Side chain replacements in a minibinder against a HIT domain-containing protein

The target is a HIT domain-containing protein with this sequence: MQTFLAYARFDLYPVSPGHLLLIPFRHVASFFEATEAEQAALLSLVHDARRLLDEQYAPDGYNIGVNIGAAAGQSVMHLHVHVIPRYQGDMEEPKGGVRGVIPGKRGY

The starting minibinder has this sequence: GEEELERAVENLVEYLKEAVRRERERGAKGNESLILVPVFSEEQAEKLAKRLKEEEGEDAERFVNFLVKDSKGRLKALKNVKQVKEALRSR

Modelled complex:
């Protein structure tokens, strides 16, 4: 039996076409404060988001992540799981991916 | 059970009211459906749509799509209950 624990929303300021935000209904700021059921619902939505985005946008890859705490750039204190479709050529040097949260540390 | 479904739908509607209000404030106008809500049965979709219309008016449906797995397991973002029923009943 599945319950209503999380939903998805397209980002109003997308990084790329199809940028989705996955959001628990309960007001929690951190993935670590979400219940196991909420984390499972968010993970299920990640898979759903991928299937939807594959069909609608046919991206070449994805970055998935969360910002937890101001030091990591969280500006809205309600948990958002980012699903960011990536397209061949959308940046010049994509190697490193999420390592780029600190720009000078992206390369290796 | 049935009482748990009613409670879940009521809780969902309360959260969706805030999401819809934020979309209006951000200027998401017209027929853009930016919010995708998972539903797992025709009954869930019907109750949610009825309650959302009652609470936020007919324009609230403009902001919300139903996220549904059809009978073949494919994920669809559907605009209304009629489409949800068709997707769940397809062979």
């Amino acid at each position: 039996m599945q319950t209503f624990l999380a939903y998805a929303r397209f980002d109003l300021y997308p990084v790329s076409p199809g940028h989705l935000l996955l959001i628990p209904f309960r007001h929690v700021a951190s993935f670590f404060e979400a219940t196991e059921a909420e984390q499972a619902a968010l993970l299920s939505l990640v898979h759903d988001a991928r299937r939807l985005l594959d069909e609608q946008y046919a991206p070449d890859g994805y970055n998935i992540g969360v910002n937890i705490g101001a030091a990591a750039g969280q500006s809205v204190m309600h948990l958002h799981v980012h699903v960011i479709p990536r397209y061949q050529g959308d940046m010049e040097e994509p190697k490193g991916g999420v390592r780029g949260v600190i720009p000078g540390k992206r390369g290796y | 059970g049935e009482e748990e479904l009613e409670r879940a739908v009521e809780n969902l509607v309360e959260y969706l009211k805030e999401a819809v209000r934020r979309e209006r404030e951000r200027g998401a106008k017209g027929n853009e459906s930016l919010i995708l809500v998972p539903v797992f049965s025709e009954e869930q979709a019907e109750k949610l749509a009825k309650r959302l219309k009652e609470e936020e008016g007919e324009d609230a449906e403009r902001f919300v799509n139903f996220l549904v797995k059809d009978s073949k397991g494919r994920l669809k973002a559907l605009k209304n209950v009629k489409q949800v029923k068709e997707a769940l009943r397809s062979r």

All structures and outcomes here are computed predictions, not measurements, and real binding may differ.

The first variant is K69I, in the binder's second strand, where Lys69 sits near another positive charge, the target's Arg51. Predicted affinity falls, so the starting sequence remains the working design. The variant cannot be placed on the target with confidence, which leaves the cause unclear. Perhaps a long polar side chain suits this spot despite the neighboring charge.

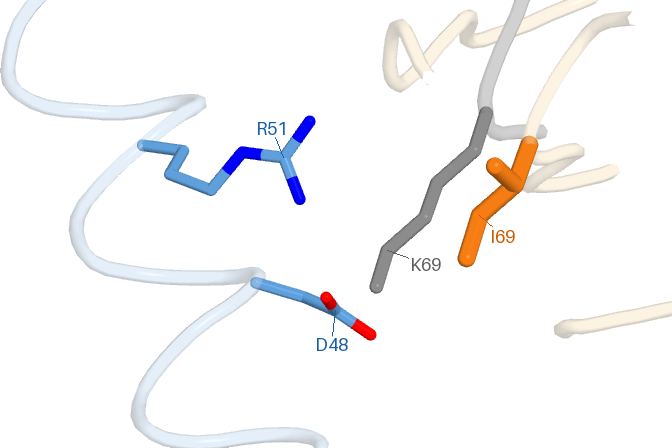
K69I is shown near the target's Asp48 and Arg51, with the old side chain in gray, the new one in orange and target residues in blue. Here and below, any dashes link polar atoms that lie close in one sampled model; the text goes by what most predictions agree on, which may be fewer bonds.

L12A shortens a side chain on the binder's first helix that rests against the target's Phe4 and Phe25. Predicted binding is improved, and this becomes the working design. Ala12 still touches both rings. Nearby, binder Ala8 now meets target Thr3 and binder Leu16 meets target Tyr7, although some packing is lost elsewhere. The smaller residue probably lets the helix settle more comfortably against the aromatic patch.

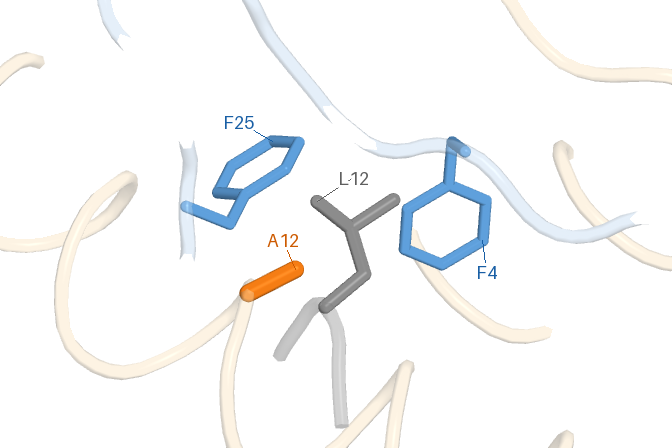
L12A is shown with the target's Phe4 and Phe25.

S71Y+V84I enlarges two binder residues. Ser71, in a loop, only grazes the target's Gln2, while Val84, in the fourth helix, has no consistent contact with the target. Predicted affinity decreases sharply, and neither replacement is kept. No reliable bound arrangement emerges. Tyrosine might crowd the edge of the interface, or isoleucine might disturb the binder's own packing, but their effects cannot be separated.

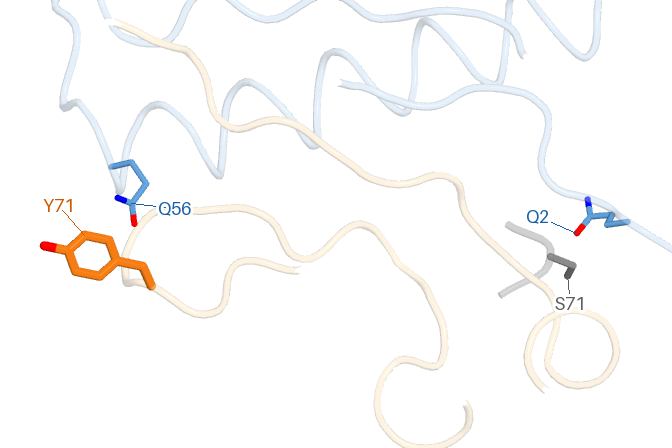
S71Y is overlaid on the earlier design's pose, with the target's Gln2 and Gln56.

L34F puts an aromatic ring on the binder's first strand, where Leu34 lies against the target's Phe10. Predicted binding is essentially unchanged, so leucine stays. The new ring only skims the target's Ala8, Arg9 and Phe10. Some packing appears elsewhere, including binder Val37 against target Phe4, but binder Lys69 loses its polar links to target Ser44 and Asp48. The gains and losses may simply cancel.

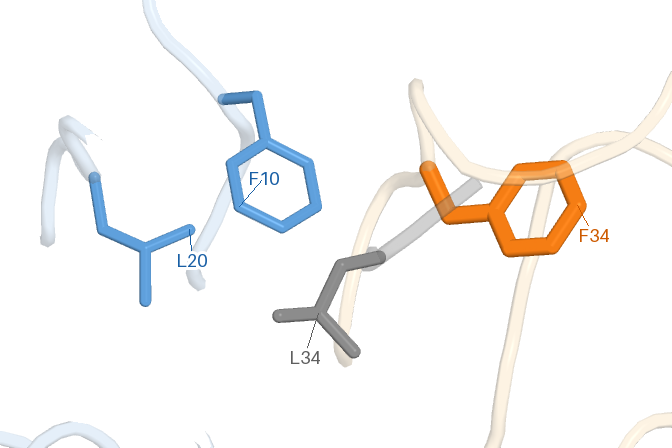
L34F is shown beside the target's Phe10 and Leu20.

K69F returns to the binder's second strand. In the working design, Lys69 forms a hydrogen bond with the target's Ser44 and a salt bridge with its Asp48. The variant is a far poorer predicted binder and is set aside. As with isoleucine, its position on the target is uncertain. Neither hydrophobic side chain can donate a hydrogen bond or pair with an acid, which suggests that this site favors lysine's charged tip.

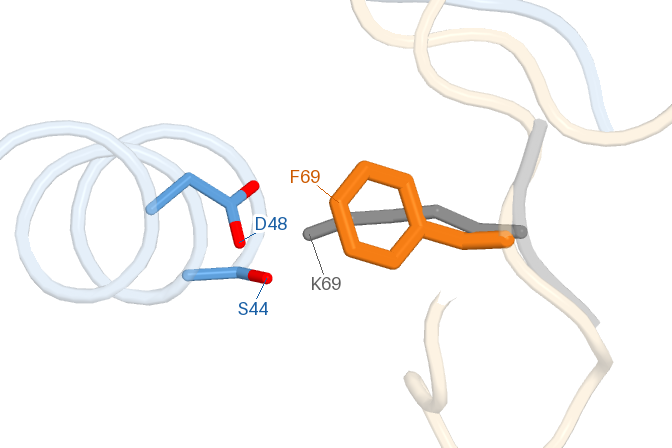
K69F is overlaid on the earlier design's pose, with the target's Ser44 and Asp48.

S33G+L75A trims Ser33 in the binder's first strand and Leu75 in its third, neither of which touches the target consistently in the working design. Predicted affinity rises greatly, and both replacements are carried forward. Ala75 nestles against the target's Asp48, Arg51 and Leu52, while Gly33 makes no lasting contact. Binder Glu23 also gains a salt bridge to target Arg9. A methyl group may fit against the target's helix more easily than leucine does, and glycine may relax the backbone, but the credit belongs to the pair.

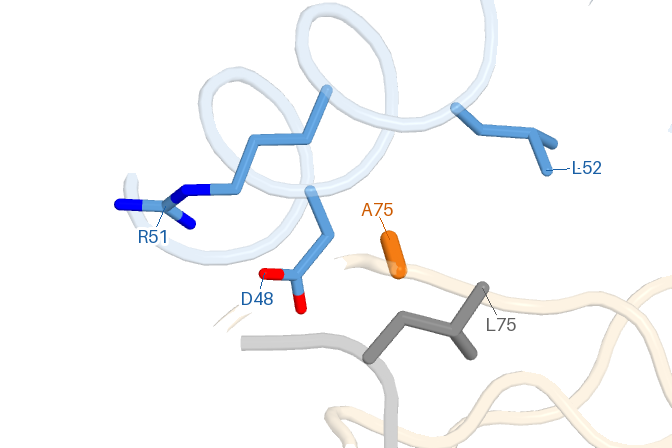
L75A is shown with the target's Asp48, Arg51 and Leu52, with the old binder overlaid on the new pose.

L5Q+V37M alters the binder's first helix, where Leu5 brushes the target's Thr3 and Phe4, and its first strand, where Val37 leans on that same Phe4. The combination is expected to hurt badly and is dropped. Gln5 has no stable contact, Met37 reaches both Phe4 and Phe25 of the target, and the binder shifts. Along its first helix, Val9, Ala12 and Tyr15 all lose some packing. One reading is that the longer methionine takes up room the helix needs, though Gln5 may also contribute.

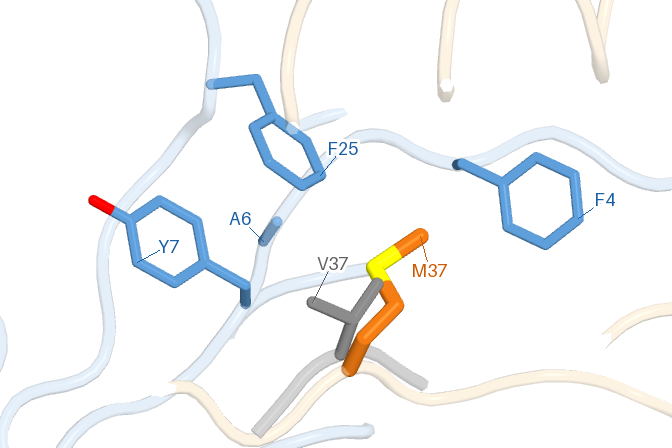
V37M is shown among the target's Phe4, Ala6, Tyr7 and Phe25.

R26H replaces an arginine on the binder's first helix that touches the target's Leu12 and lies close to the positive charge of its Arg9. Predicted affinity holds about steady, and the working design keeps arginine. His26 preserves the Leu12 contact and forms a hydrogen bond with target Tyr13. Easing a repulsion while adding a hydrogen bond looks favorable, so the contacts do not explain the lack of benefit.

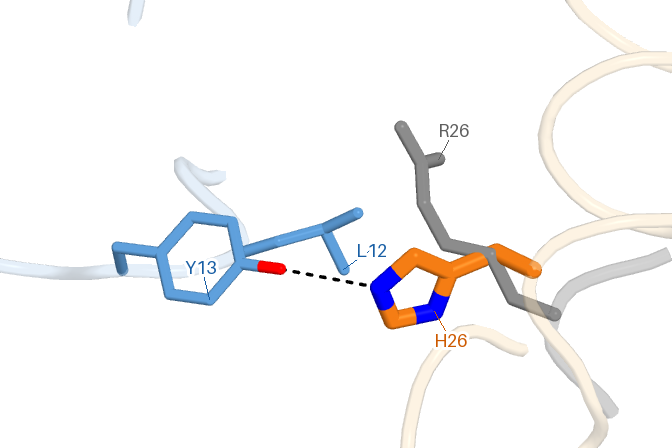
R26H is shown with the target's Leu12 and Tyr13.

E23N lies a turn earlier on the same helix, where the binder's Glu23 forms a salt bridge with the target's Arg9. Predicted affinity increases, and Asn23 joins the working design. It makes a hydrogen bond to Arg9, and binder Ala19 gains a backbone hydrogen bond to that arginine too. Binder Leu16 comes against target Tyr7, while binder Arg22 is now near Arg9's like charge. The shorter side chain may let the helix fit around Arg9 well enough to outweigh the lost charge pair.

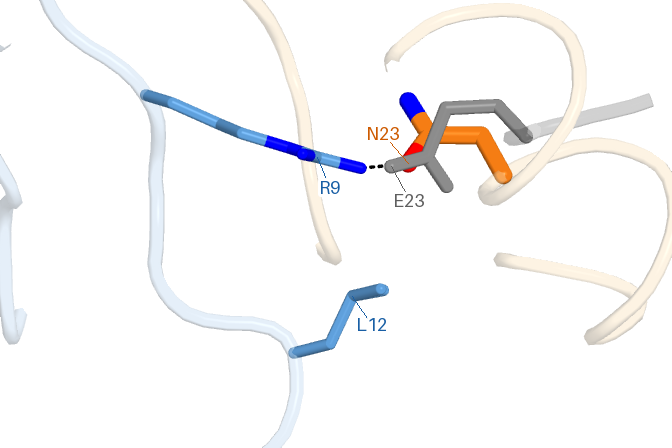
E23N is shown beside the target's Arg9 and Leu12.

L36K+Q44R introduces two positive charges. Leu36, in the binder's first strand, pairs its backbone with the target's Ala8 and also presses against that residue. Gln44, in the binder's second helix, touches target Thr3. Predicted binding is greatly reduced, and the pair is discarded. There is no dependable model of the complex to inspect. Burying lysine in a hydrophobic patch would plausibly be costly, but Arg44 could share the blame.

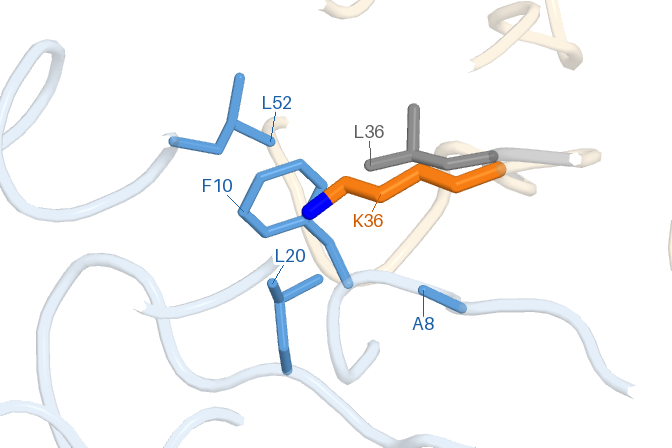
L36K is overlaid on the earlier design's pose, with the target's Ala8, Phe10, Leu20 and Leu52.

N23Q+G33H changes two binder residues around the target's Arg9. Asn23 hydrogen bonds to it, and Gly33 by now makes backbone hydrogen bonds with both Arg9 and its neighbor Phe10. This variant is a poorer predicted binder, so the working design stands. Gln23 only grazes the target's Arg9, Phe10 and Leu12, and His33 scarcely reaches Phe10. Binder Ala19 also loses its bond to Arg9. Extra bulk at either position could be disrupting a closely fitted network.

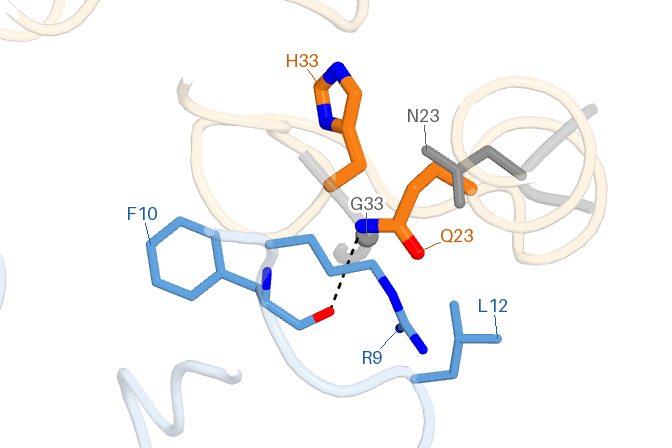
G33H and N23Q are shown with the target's Arg9, Phe10 and Leu12.

R22E+A77Q reverses a charge on the binder's first helix and adds an amide to its third strand. Arg22 rests on the target's Leu12, close to its Arg9, and Ala77 lightly touches target Leu52. The pair is expected to help, and both enter the working design. Glu22 keeps the Leu12 contact and forms a salt bridge with Arg9, while Gln77 hydrogen bonds to target Gln56. Turning repulsion into attraction is a likely benefit, though the new hydrogen bond may matter as well.

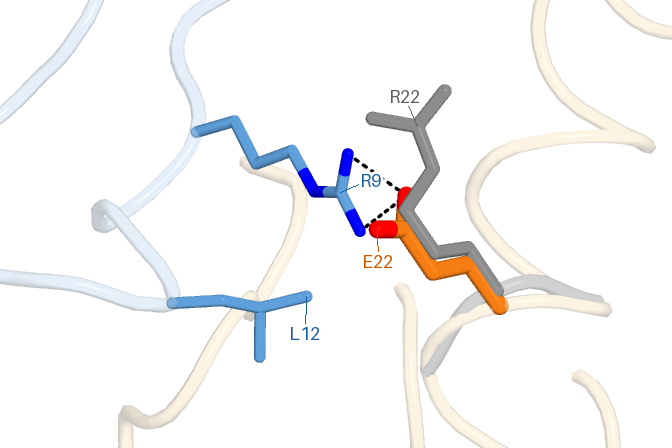
R22E is shown next to the target's Arg9 and Leu12.

N23W puts tryptophan where the binder's Asn23 hydrogen bonds to the target's Arg9. Predicted affinity decreases, and asparagine is retained. Trp23 makes only glancing contact with Arg9, and the binder's nearby Arg26 loses its hold on target Tyr13. Taken with the glutamate and glutamine results, this suggests that position 23 suits a short polar side chain.

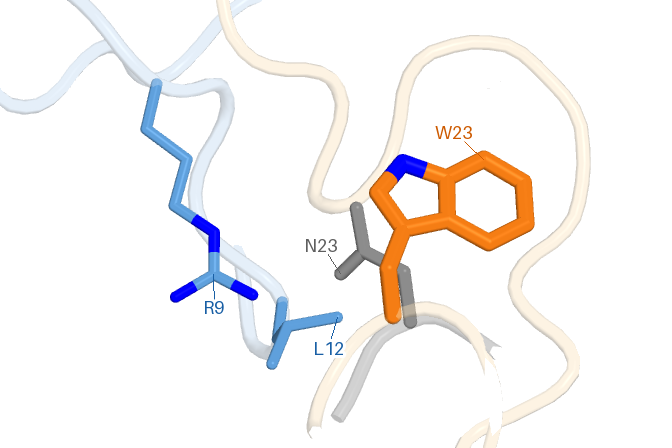
N23W is shown with the target's Arg9 and Leu12.

E22L removes the charge from the binder's Glu22, which pairs with the target's Arg9 and lies against its Leu12. Predicted binding is reduced, so glutamate stays. Leu22 still touches Leu12, but the salt bridge is gone, as is the hydrogen bond from binder Arg26 to target Tyr13. Because this replacement comes alone, it supports the idea that the negative charge contributes something that packing cannot supply.

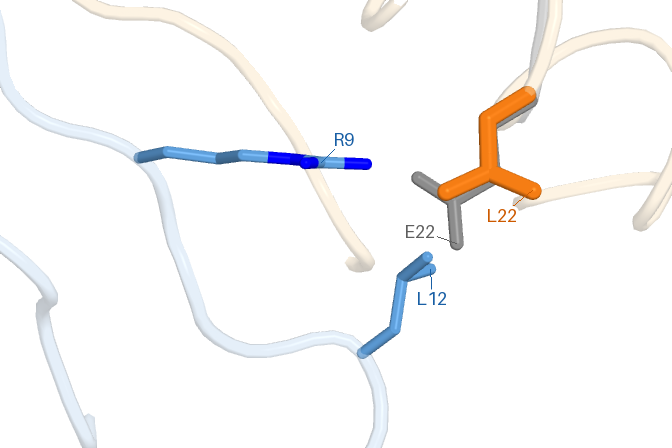
E22L is shown beside the target's Arg9 and Leu12.

A12L+N31V restores leucine where the binder's Ala12 meets the target's Phe4 and Phe25. It also replaces Asn31, a binder loop residue that touches target Phe10 and hydrogen bonds to target Gln56 and Tyr57. Predicted affinity falls, and neither is adopted. Leu12 contacts the same rings, and Val31 keeps Phe10 but loses the hydrogen bonds. Both replacements may cost something, since alanine has already outperformed leucine at position 12 and valine has no polar group to offer.

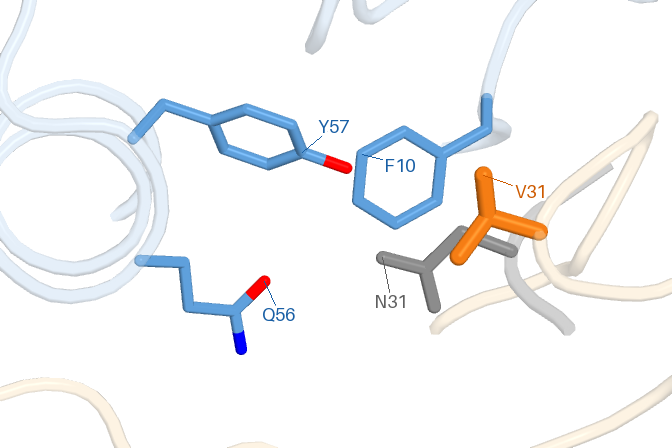
N31V is shown with the target's Phe10, Gln56 and Tyr57.

Q44T shortens Gln44 on the binder's second helix, which lies against the target's Thr3 and hydrogen bonds to it. Predicted binding is about the same, and glutamine is kept. Thr44 touches target Phe4 instead, and binder Gly73 loses a backbone hydrogen bond to target Arg51. The new packing may make up for the lost polar contacts.

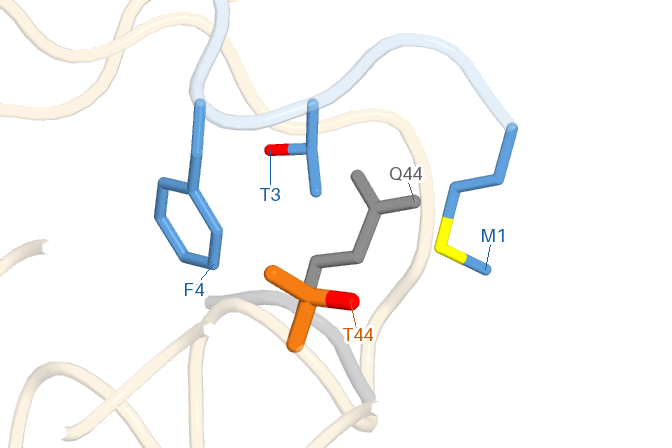
Q44T is shown near the target's Met1, Thr3 and Phe4.

The best design overall carries L12A+R22E+E23N+S33G+L75A+A77Q. It is a far better predicted binder than the start, and its interface is modelled with confidence. Its sequence is: GEEELERAVENAVEYLKEAVRENRERGAKGNEGLILVPVFSEEQAEKLAKRLKEEEGEDAERFVNFLVKDSKGRAKQLKNVKQVKEALRSR

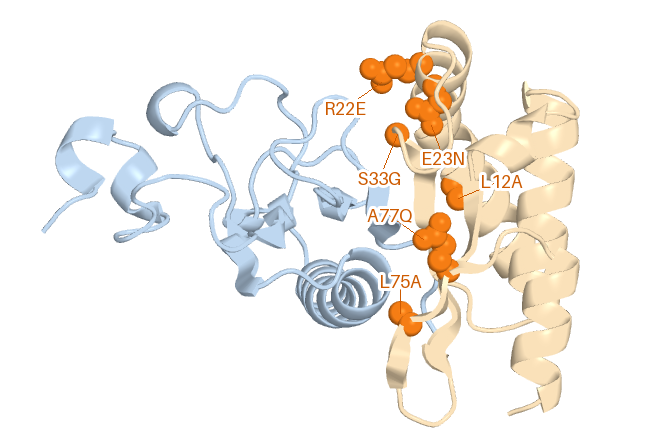
The whole final complex is shown with the target in pale blue, the binder in pale orange and the side chains that differ from the start as orange spheres.

Against this target, the predictions favor a binder whose first strand pairs with the target's backbone, with Leu34 opposite target Phe10 and Leu36 opposite target Ala8. Hydrophobic side chains from binder Ile35 to Pro38 support that pairing. Alongside, the binder's first helix covers the target's Phe4, Tyr7 and Phe25 with a small Ala12 and the larger Tyr15 and Leu16.

Around the target's Arg9, the favored binder residues are an acid at 22 and a short amide at 23. Toward the target's helix, the binder offers mostly polar partners: Lys69 for Ser44 and Asp48, Lys76 for Glu55, Gln77 for Gln56, and Asn31 for Gln56 and Tyr57. Small residues at binder positions 33 and 75 are favored as a pair, while positions 26, 34 and 44 each tolerate an alternative without gain.

The predictions argue against hydrophobic replacements at binder positions 22 and 69, and against bulk at 12 and 23. Less certainly, because the evidence comes from paired replacements, they also disfavor a positive charge at 36, a longer side chain at 37, a large one at 33 or 71, and loss of the amide at 31.